Q: A glutamate on one strand of the target lies amid the loops of a nanobody. The target is a BACON domain-containing protein from a Rikenellaceae bacterium, possibly just one domain of it.

Target sequence: MLASCYVEGPITLEKHFIEVDYNAQEVILKADEEILNFTYVSTESDADSIKQEYSSQTARIIENDWFKLILNRNNPYCVYVSLKENLSDKDRKLTVKVMRTIRNDYALIVQKREPVPRK

Starting nanobody: QVQLVESGGGSVQAGGSLRLSCAASGNIRDYVAVGWFRQAPGKEREGVAALRMLDLKPYYADSVKGRFTVSLDNAKNTVYLQMNSLKPEDTALYYCAAVERIYLGGYLRPDRYDYWGQGTQVTVSA

Predicted complex (target, then binder):
């Protein structure tokens, strides 16, 4: 008897590291398999900053005061990432974990701080 | 690497209509934005209409608002530009473009798009 009859294949994101400038912008995390769920870790406190977290048969959305993450289940290969402008004095980091039932992958998104004028 | 192919161009009289199609070799929803651009002889390429793929919010140049409609047919993996009430000044080579990252507010800027089709000619006679 084979060791497992239903071995889930790996899930792989196209990019594992994305660095962007401080501007408000949208990027996409694309996987080679259907994403069933996702989680995140960021450099800012998660507690009172979450404005929206939904998970349903149509979408999963996590939004706080600087990012919005959307898995639209009618396009389940992508997590859309919307970033607000980074006017802080620090680079902002967001790790997104995409998941199937057992397998997962990670991407790190770094949004640079607003440049400080040289004078 | 995605390939974008425009079709539906042609010649029409002023007041006529055309529908342009943009077909993609990969999944068109793998992009954060898809846009239509045009270049008339002697002019710089300019934005006409675009879709923010997150929510399909459309953006239009002022010169085409109320006359042109951009849309997605997900089943056909195709973005359309419906052009109504065409004018001679709409005469141009029309391009489809797509991008995987875009600044908010940059949806009609040609310099924000990475992947381009070869274009389809639209000619509007008086």
């Amino acid at each position: 008897m084979l060791a497992s009859c239903y071995v889930e294949g790996p899930i792989t994101l196209e990019k594992h590291f994305i660095e962007v400038d401080y501007n408000a912008q949208e990027v996409i995390l694309k996987a080679d398999e259907e994403i069933l769920n996702f989680t995140y870790v960021s450099t800012e406190s998660d507690a009172d900053s979450i404005k929206q977290e939904y998970s349903s048969q149509t979408a999963r959305i996590i939004e706080n005061d600087w990012f919005k993450l959307i898995l639209n289940r009618n396009n389940p290969y992508c997590v859309y990432v919307s970033l607000k402008e980074n006017l802080s004095d620090k680079d902002r980091k967001l790790t997104v974990k995409v998941m199937r039932t057992i397998r997962n992958d990670y991407a790190l998104i770094v949004q640079k701080r607003e440049p400080v004028p040289r004078k | 690497q995605v390939q974008l192919v425009e079709s539906g161009g042609g010649s029409v009289q002023a007041g006529g209509s055309l529908r342009l199609s943009c077909a993609a070799s990969g999944n068109i929803r793998d992009y954060v934005a898809v846009g239509w651009f045009r270049q008339a002889p002697g002019k710089e390429r300019e934005g006409v209409a675009a879709l923010r793929m997150l929510d399909l919010k459309p953006y239009y140049a002022d010169s085409v608002k109320g006359r042109f409609t951009v849309s997605l047919d997900n089943a056909k993996n195709t973005v359309y530009l419906q052009m109504n009430s065409l004018k001679p000044e709409d005469t141009a080579l029309y391009y489809c473009a797509a991008v995987e990252r875009i600044y908010l507010g940059g949806y009609l800027r040609p310099d924000r798009y990475d992947y381009w089709g070869q274009g389809t000619q639209v000619t509007v006679s008086a």

With residues numbered sequentially along each chain, how do the two meet?

A: Every structure and outcome here is computed, and nothing has been measured. The glutamate is target E26, which forms a salt bridge with binder R52 in CDR2 and lies against V32 in CDR1. In CDR3, binder I102 and L104 make backbone hydrogen bonds with target E26 and A24, while Y103 reaches target D21. Binder R29 meets the target's N74 and N75 loop, D30 pairs with target K30, and L54 rests on target I70 and Y80. This design is the current lead as the trials begin.

Q: Does Y31N, in CDR1, improve predicted binding over the current lead?

A: Yes, predicted binding improves, and Y31N is carried forward. The tyrosine only grazes target I28 and Y80, as does the smaller asparagine, so direct contacts do not explain the gain. Elsewhere, binder E100 is no longer close to target E14, which may relieve a repulsion between negative charges.

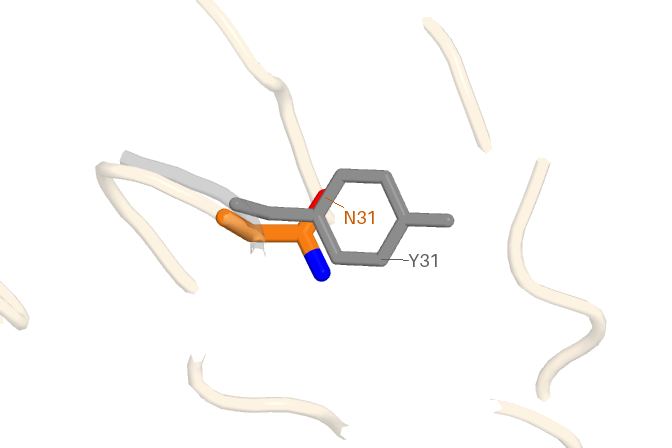
Y31N is shown with the old side chain in gray and the new one in orange; target residues, blue in the close-ups, are too distant to be drawn here. The close-ups each come from a single predicted structure, whose polar contacts are dashed; only those that persist from model to model count as bonds in the text.

Q: How does Y103R, in CDR3, rank against the current lead?

A: Far below it in predicted binding. The tyrosine hydrogen-bonds to target D21 and lies against D21, N23 and Q25, whereas the arginine variant has no reliable pose. A positive charge might seem a natural partner for aspartate, but the flat ring and its hydroxyl probably fit in a way a flexible chain cannot.

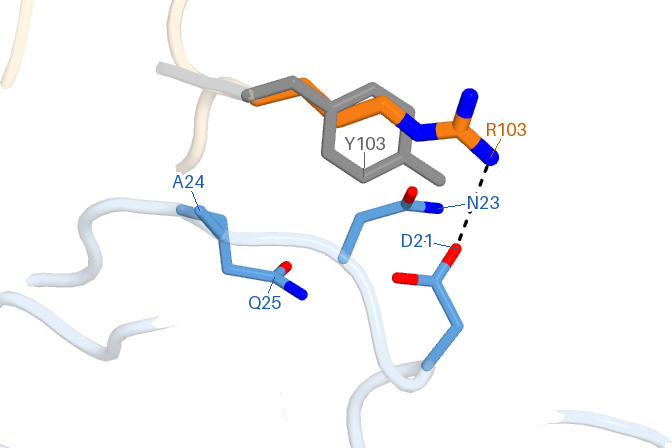
Y103R is shown beside target D21, N23, A24 and Q25.

Q: Would N27G in CDR1, together with L104Y in CDR3, hurt the modelled grip?

A: Yes, the pair is predicted to weaken it greatly. Binder N27 only brushes target N75, while L104 bonds to the A24 backbone and nestles against A24, Q25 and E26. The variant cannot be placed with confidence. Glycine could loosen CDR1, or tyrosine could be too bulky, but this trial cannot separate them.

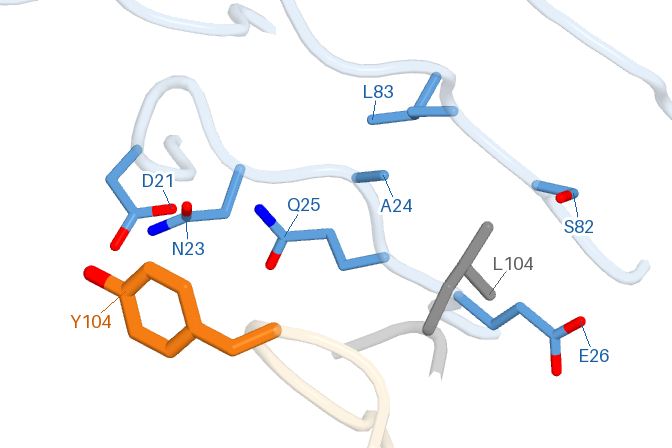
L104Y is laid onto the earlier design's pose, near target A24, Q25, E26, S82 and L83.

Q: Is a variant with R29P in CDR1 and R101I in CDR3 expected to bind less well than the current lead?

A: Yes, it is predicted to bind far less well. Binder R29 uses its backbone to hydrogen-bond with target N75 and Y80, and R101 lies across target V20 and V27. With both replaced, no dependable pose emerges. Proline restricts the backbone and lacks an amide hydrogen, while isoleucine has less reach than arginine, so either could be responsible.

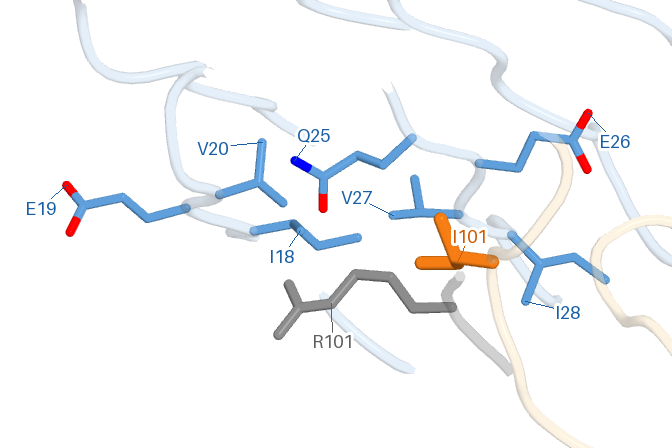
R101I is laid onto the earlier design's pose, near target E19, V20, Q25 and V27.

Q: Does D30K, in CDR1, improve predicted binding?

A: No, predicted binding declines sharply. The binder's aspartate rests against target K30 and forms a salt bridge with it. The lysine variant has no trustworthy pose, plausibly because an attraction becomes a repulsion between positive charges.

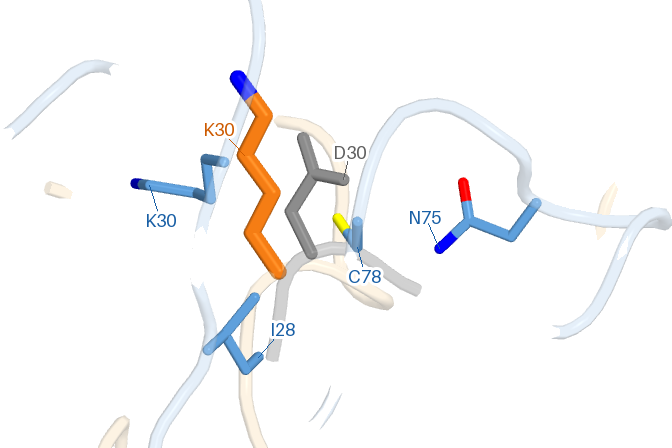
D30K is shown with target I28, K30, N75 and C78.

Q: Where does Y103P rank against the current lead?

A: Far below it in the predictions. The tyrosine's contacts with target D21, N23 and Q25 give way to an uncertain placement. Proline offers neither an aromatic face nor a hydroxyl, and it may also distort the backbone between binder I102 and L104, which both bond to the target.

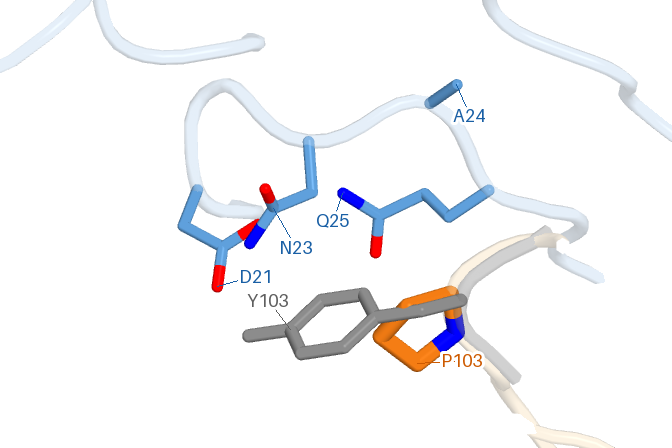
Y103P is shown beside target D21, N23, A24 and Q25.

Q: Would R29G weaken the modelled grip?

A: No, it is predicted to improve it, and R29G joins Y31N in the current lead. Glycine gives up the arginine's packing against target N75 but keeps the backbone hydrogen bonds to N75 and Y80. Elsewhere, binder M53 settles against target Y80, while R52 loses its salt bridge with target E26. The backbone seems to be what matters at position 29, and shedding the side chain may let the loops sit more comfortably.

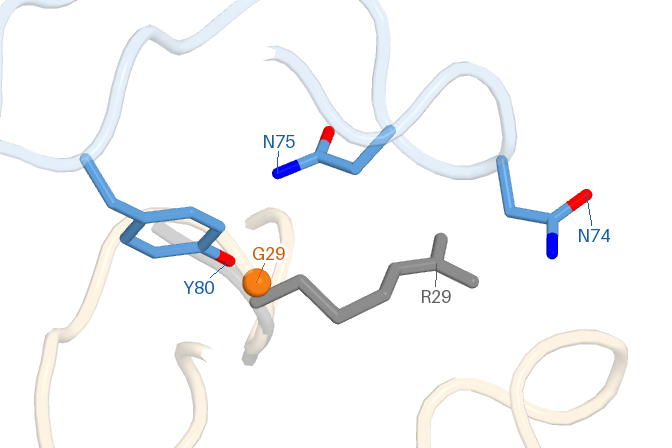
R29G is shown with target N74, N75 and Y80.

Q: Is Y103K expected to bind less well than the current lead?

A: Yes, far less well by prediction. The tyrosine's hydrogen bond to target D21 and its packing along N23 and Q25 are replaced by no clear binding arrangement. As with arginine, a positive charge apparently cannot stand in for the ring.

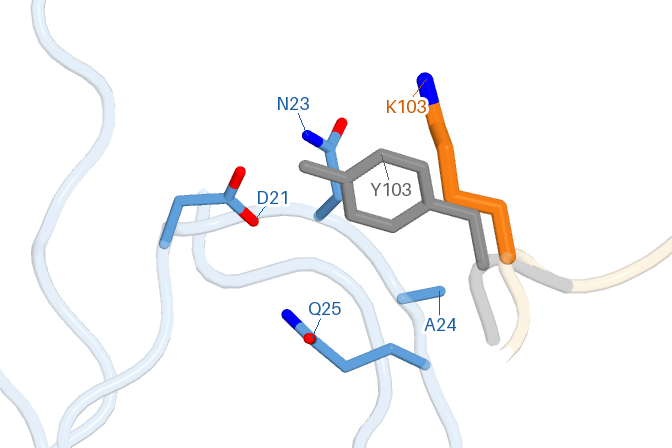
Y103K is shown beside target D21, N23, A24 and Q25.

Q: Does L104N improve computed binding?

A: No, computed binding falls steeply. Leucine covers target A24, Q25 and E26, and the asparagine variant finds no convincing pose. Although those neighbors are partly polar, their carbon atoms offer a surface that probably suits a hydrophobic side chain better than an amide.

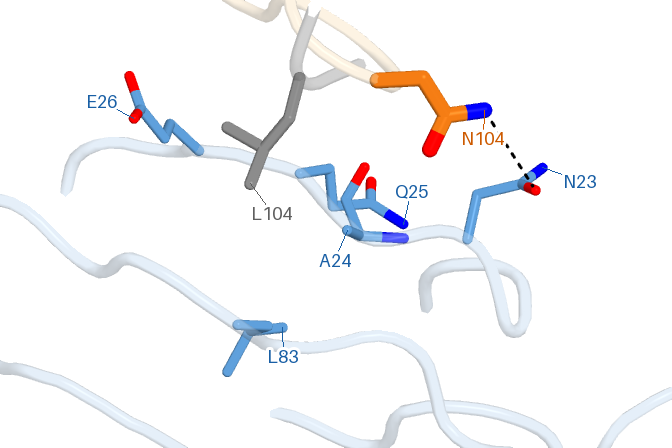
L104N is shown with target N23, A24, Q25, E26 and L83.

Q: How does R52N in CDR2, combined with E100W in CDR3, rank against the current lead?

A: Far below it in predicted binding. In the lead, binder R52 leans on target E26, and E100 makes only glancing contact with target E26, V27 and I28. The variant's placement is unresolved. Asparagine removes length and positive charge beside E26, and tryptophan may crowd the strand, but neither can be singled out.

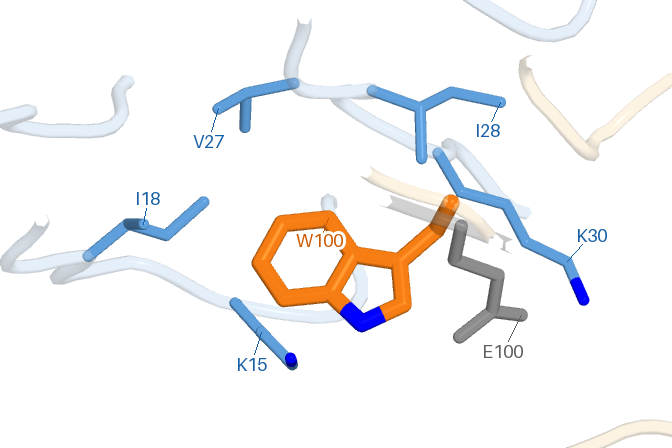
E100W is shown with target K15, I18, V27, I28 and K30.

Q: Would I102K, in CDR3, hurt the modelled grip?

A: Yes, it is predicted to weaken it severely. Binder I102 bonds backbone to backbone with target E26, and the lysine variant has no reliable pose. Lysine could in principle make the same bond, so the contacts leave this unexplained. The branched isoleucine may help hold the loop in an extended shape.

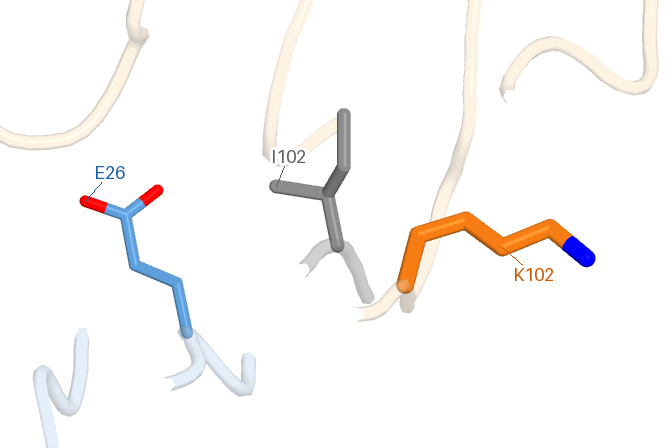
I102K is shown beside target E26.

Q: Is L104Y on its own expected to bind less well than the current lead?

A: Yes, it is predicted to bind less well. Tyrosine keeps the backbone bond and packing with target A24 but loses leucine's contact with Q25 and E26, suggesting that the ring fits poorly. The drop is milder than with N27G alongside, although the lead has also changed since that trial.

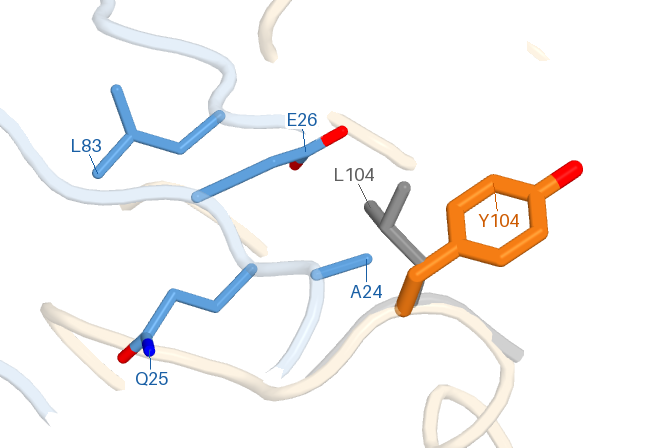
L104Y is shown with target A24, Q25, E26 and L83.

Q: Does L104I improve predicted binding?

A: Yes, predicted binding improves, and L104I enters the current lead. Isoleucine keeps the backbone bond to target A24 and touches A24, Q25 and E26 just as leucine does, so the contacts do not account for the gain. It preserves the size and hydrophobicity that tyrosine and asparagine alter, and its branching near the backbone may favor a strand-like shape.

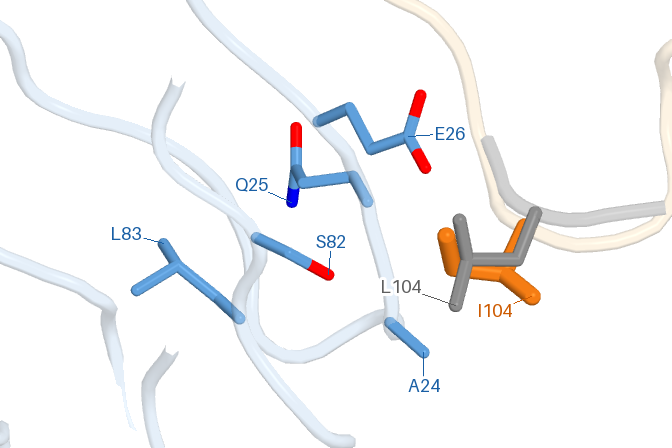
L104I is shown with target A24, Q25, E26, S82 and L83.

Q: With isoleucine now next door, where does Y103R rank against the current lead?

A: Far below it in predicted binding. Tyrosine still bonds to target D21 and lies along N23 and Q25, and arginine again yields no dependable pose. The preference for tyrosine thus appears to survive the surrounding substitutions.

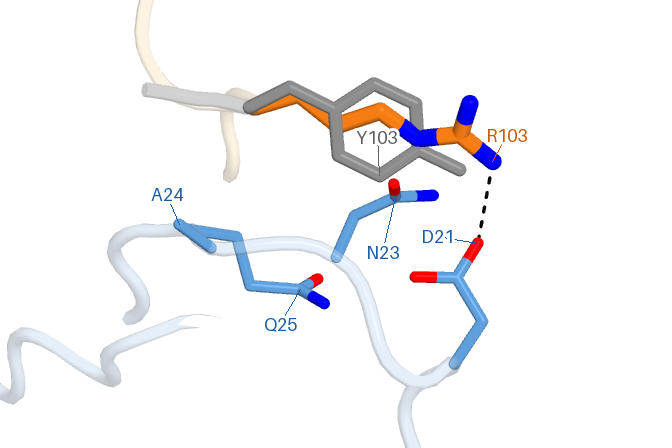
Y103R is shown with target D21, N23, A24 and Q25.

Q: Would L54R, in CDR2, weaken the modelled grip?

A: Yes, the predicted loss is large. Binder L54 sits against target E26, I70 and Y80, and the arginine variant cannot be confidently placed. Despite the nearby glutamate, I70 and Y80 make a largely hydrophobic patch, where burying a charge is probably costly.

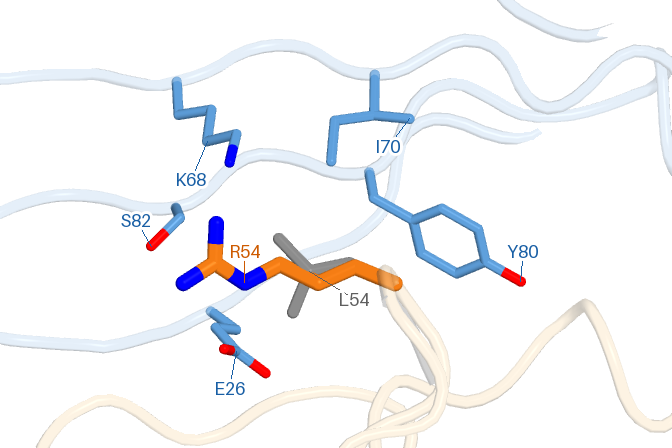
L54R is laid onto the earlier design's pose, near target E26, K68, I70, Y80 and S82.

Q: Is L54M, together with G106E in CDR3, expected to bind less well than the current lead?

A: No, it is predicted to bind better, and both substitutions are kept. Methionine retains leucine's contacts with target E26, I70 and Y80 and also reaches S82. Binder position 106 has no persistent target contact as either glycine or glutamate. Elsewhere, binder R101 gains a hydrogen bond to target Q25. A flexible, uncharged side chain plausibly suits the patch, but G106E could act through loop shape, so the credit stays with the pair.

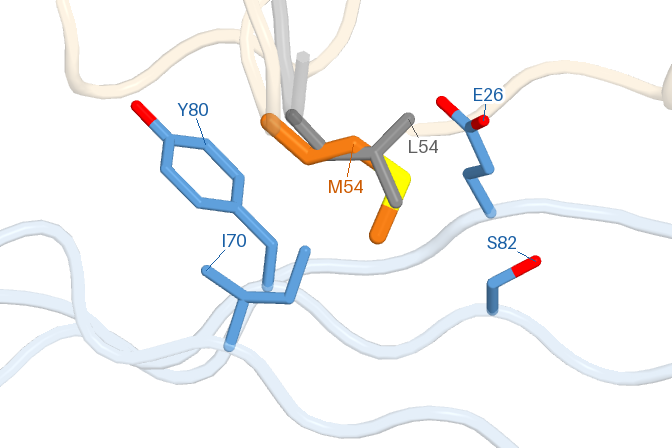
L54M is shown with target E26, I70, Y80 and S82.

Q: Which design is best overall?

A: The one carrying R29G, Y31N, L54M, L104I and G106E. It is predicted to bind far better than the start, with a confidently modelled interface.

Final nanobody: QVQLVESGGGSVQAGGSLRLSCAASGNIGDNVAVGWFRQAPGKEREGVAALRMMDLKPYYADSVKGRFTVSLDNAKNTVYLQMNSLKPEDTALYYCAAVERIYIGEYLRPDRYDYWGQGTQVTVSA

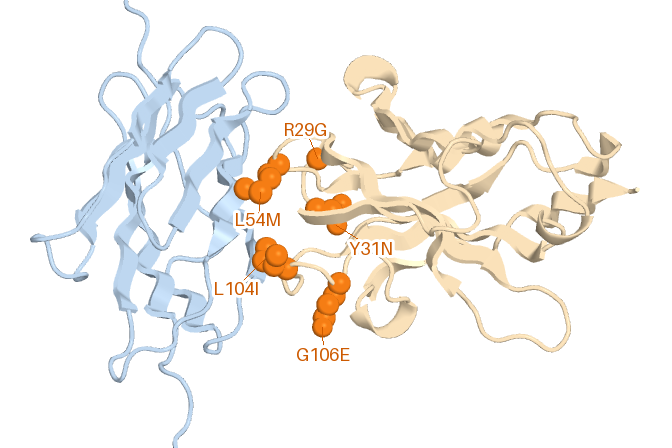
The whole final complex is shown with the target in pale blue, the binder in pale orange and the side chains that differ from the start as orange spheres.

Q: What does this target want from a binder?

A: The predictions favor a CDR3 that pairs its backbone with target A24 and E26. That stretch does best with isoleucine at binder 102, tyrosine at 103 facing target D21, and a compact hydrophobic side chain at 104, preferably isoleucine. Binder R101 lies alongside, over target V20 and V27.

In CDR2, they favor an uncharged, hydrophobic residue at 54 against target I70 and Y80. In CDR1, they favor glycine at 29, with its backbone bonded to target N75 and Y80, asparagine over tyrosine at 31, and aspartate over lysine at 30. Complementary charges frame the final model, where binder E100 forms a salt bridge with target K30, and binder R52 again forms one with target E26.

The substitutions to avoid, by these predictions, are positive charges at binder 30, 54, 102 or 103, proline at 103, and a polar amide or bulky ring at 104. Near this target's acidic residues, shape and backbone pairing appear to count for more than an added opposite charge.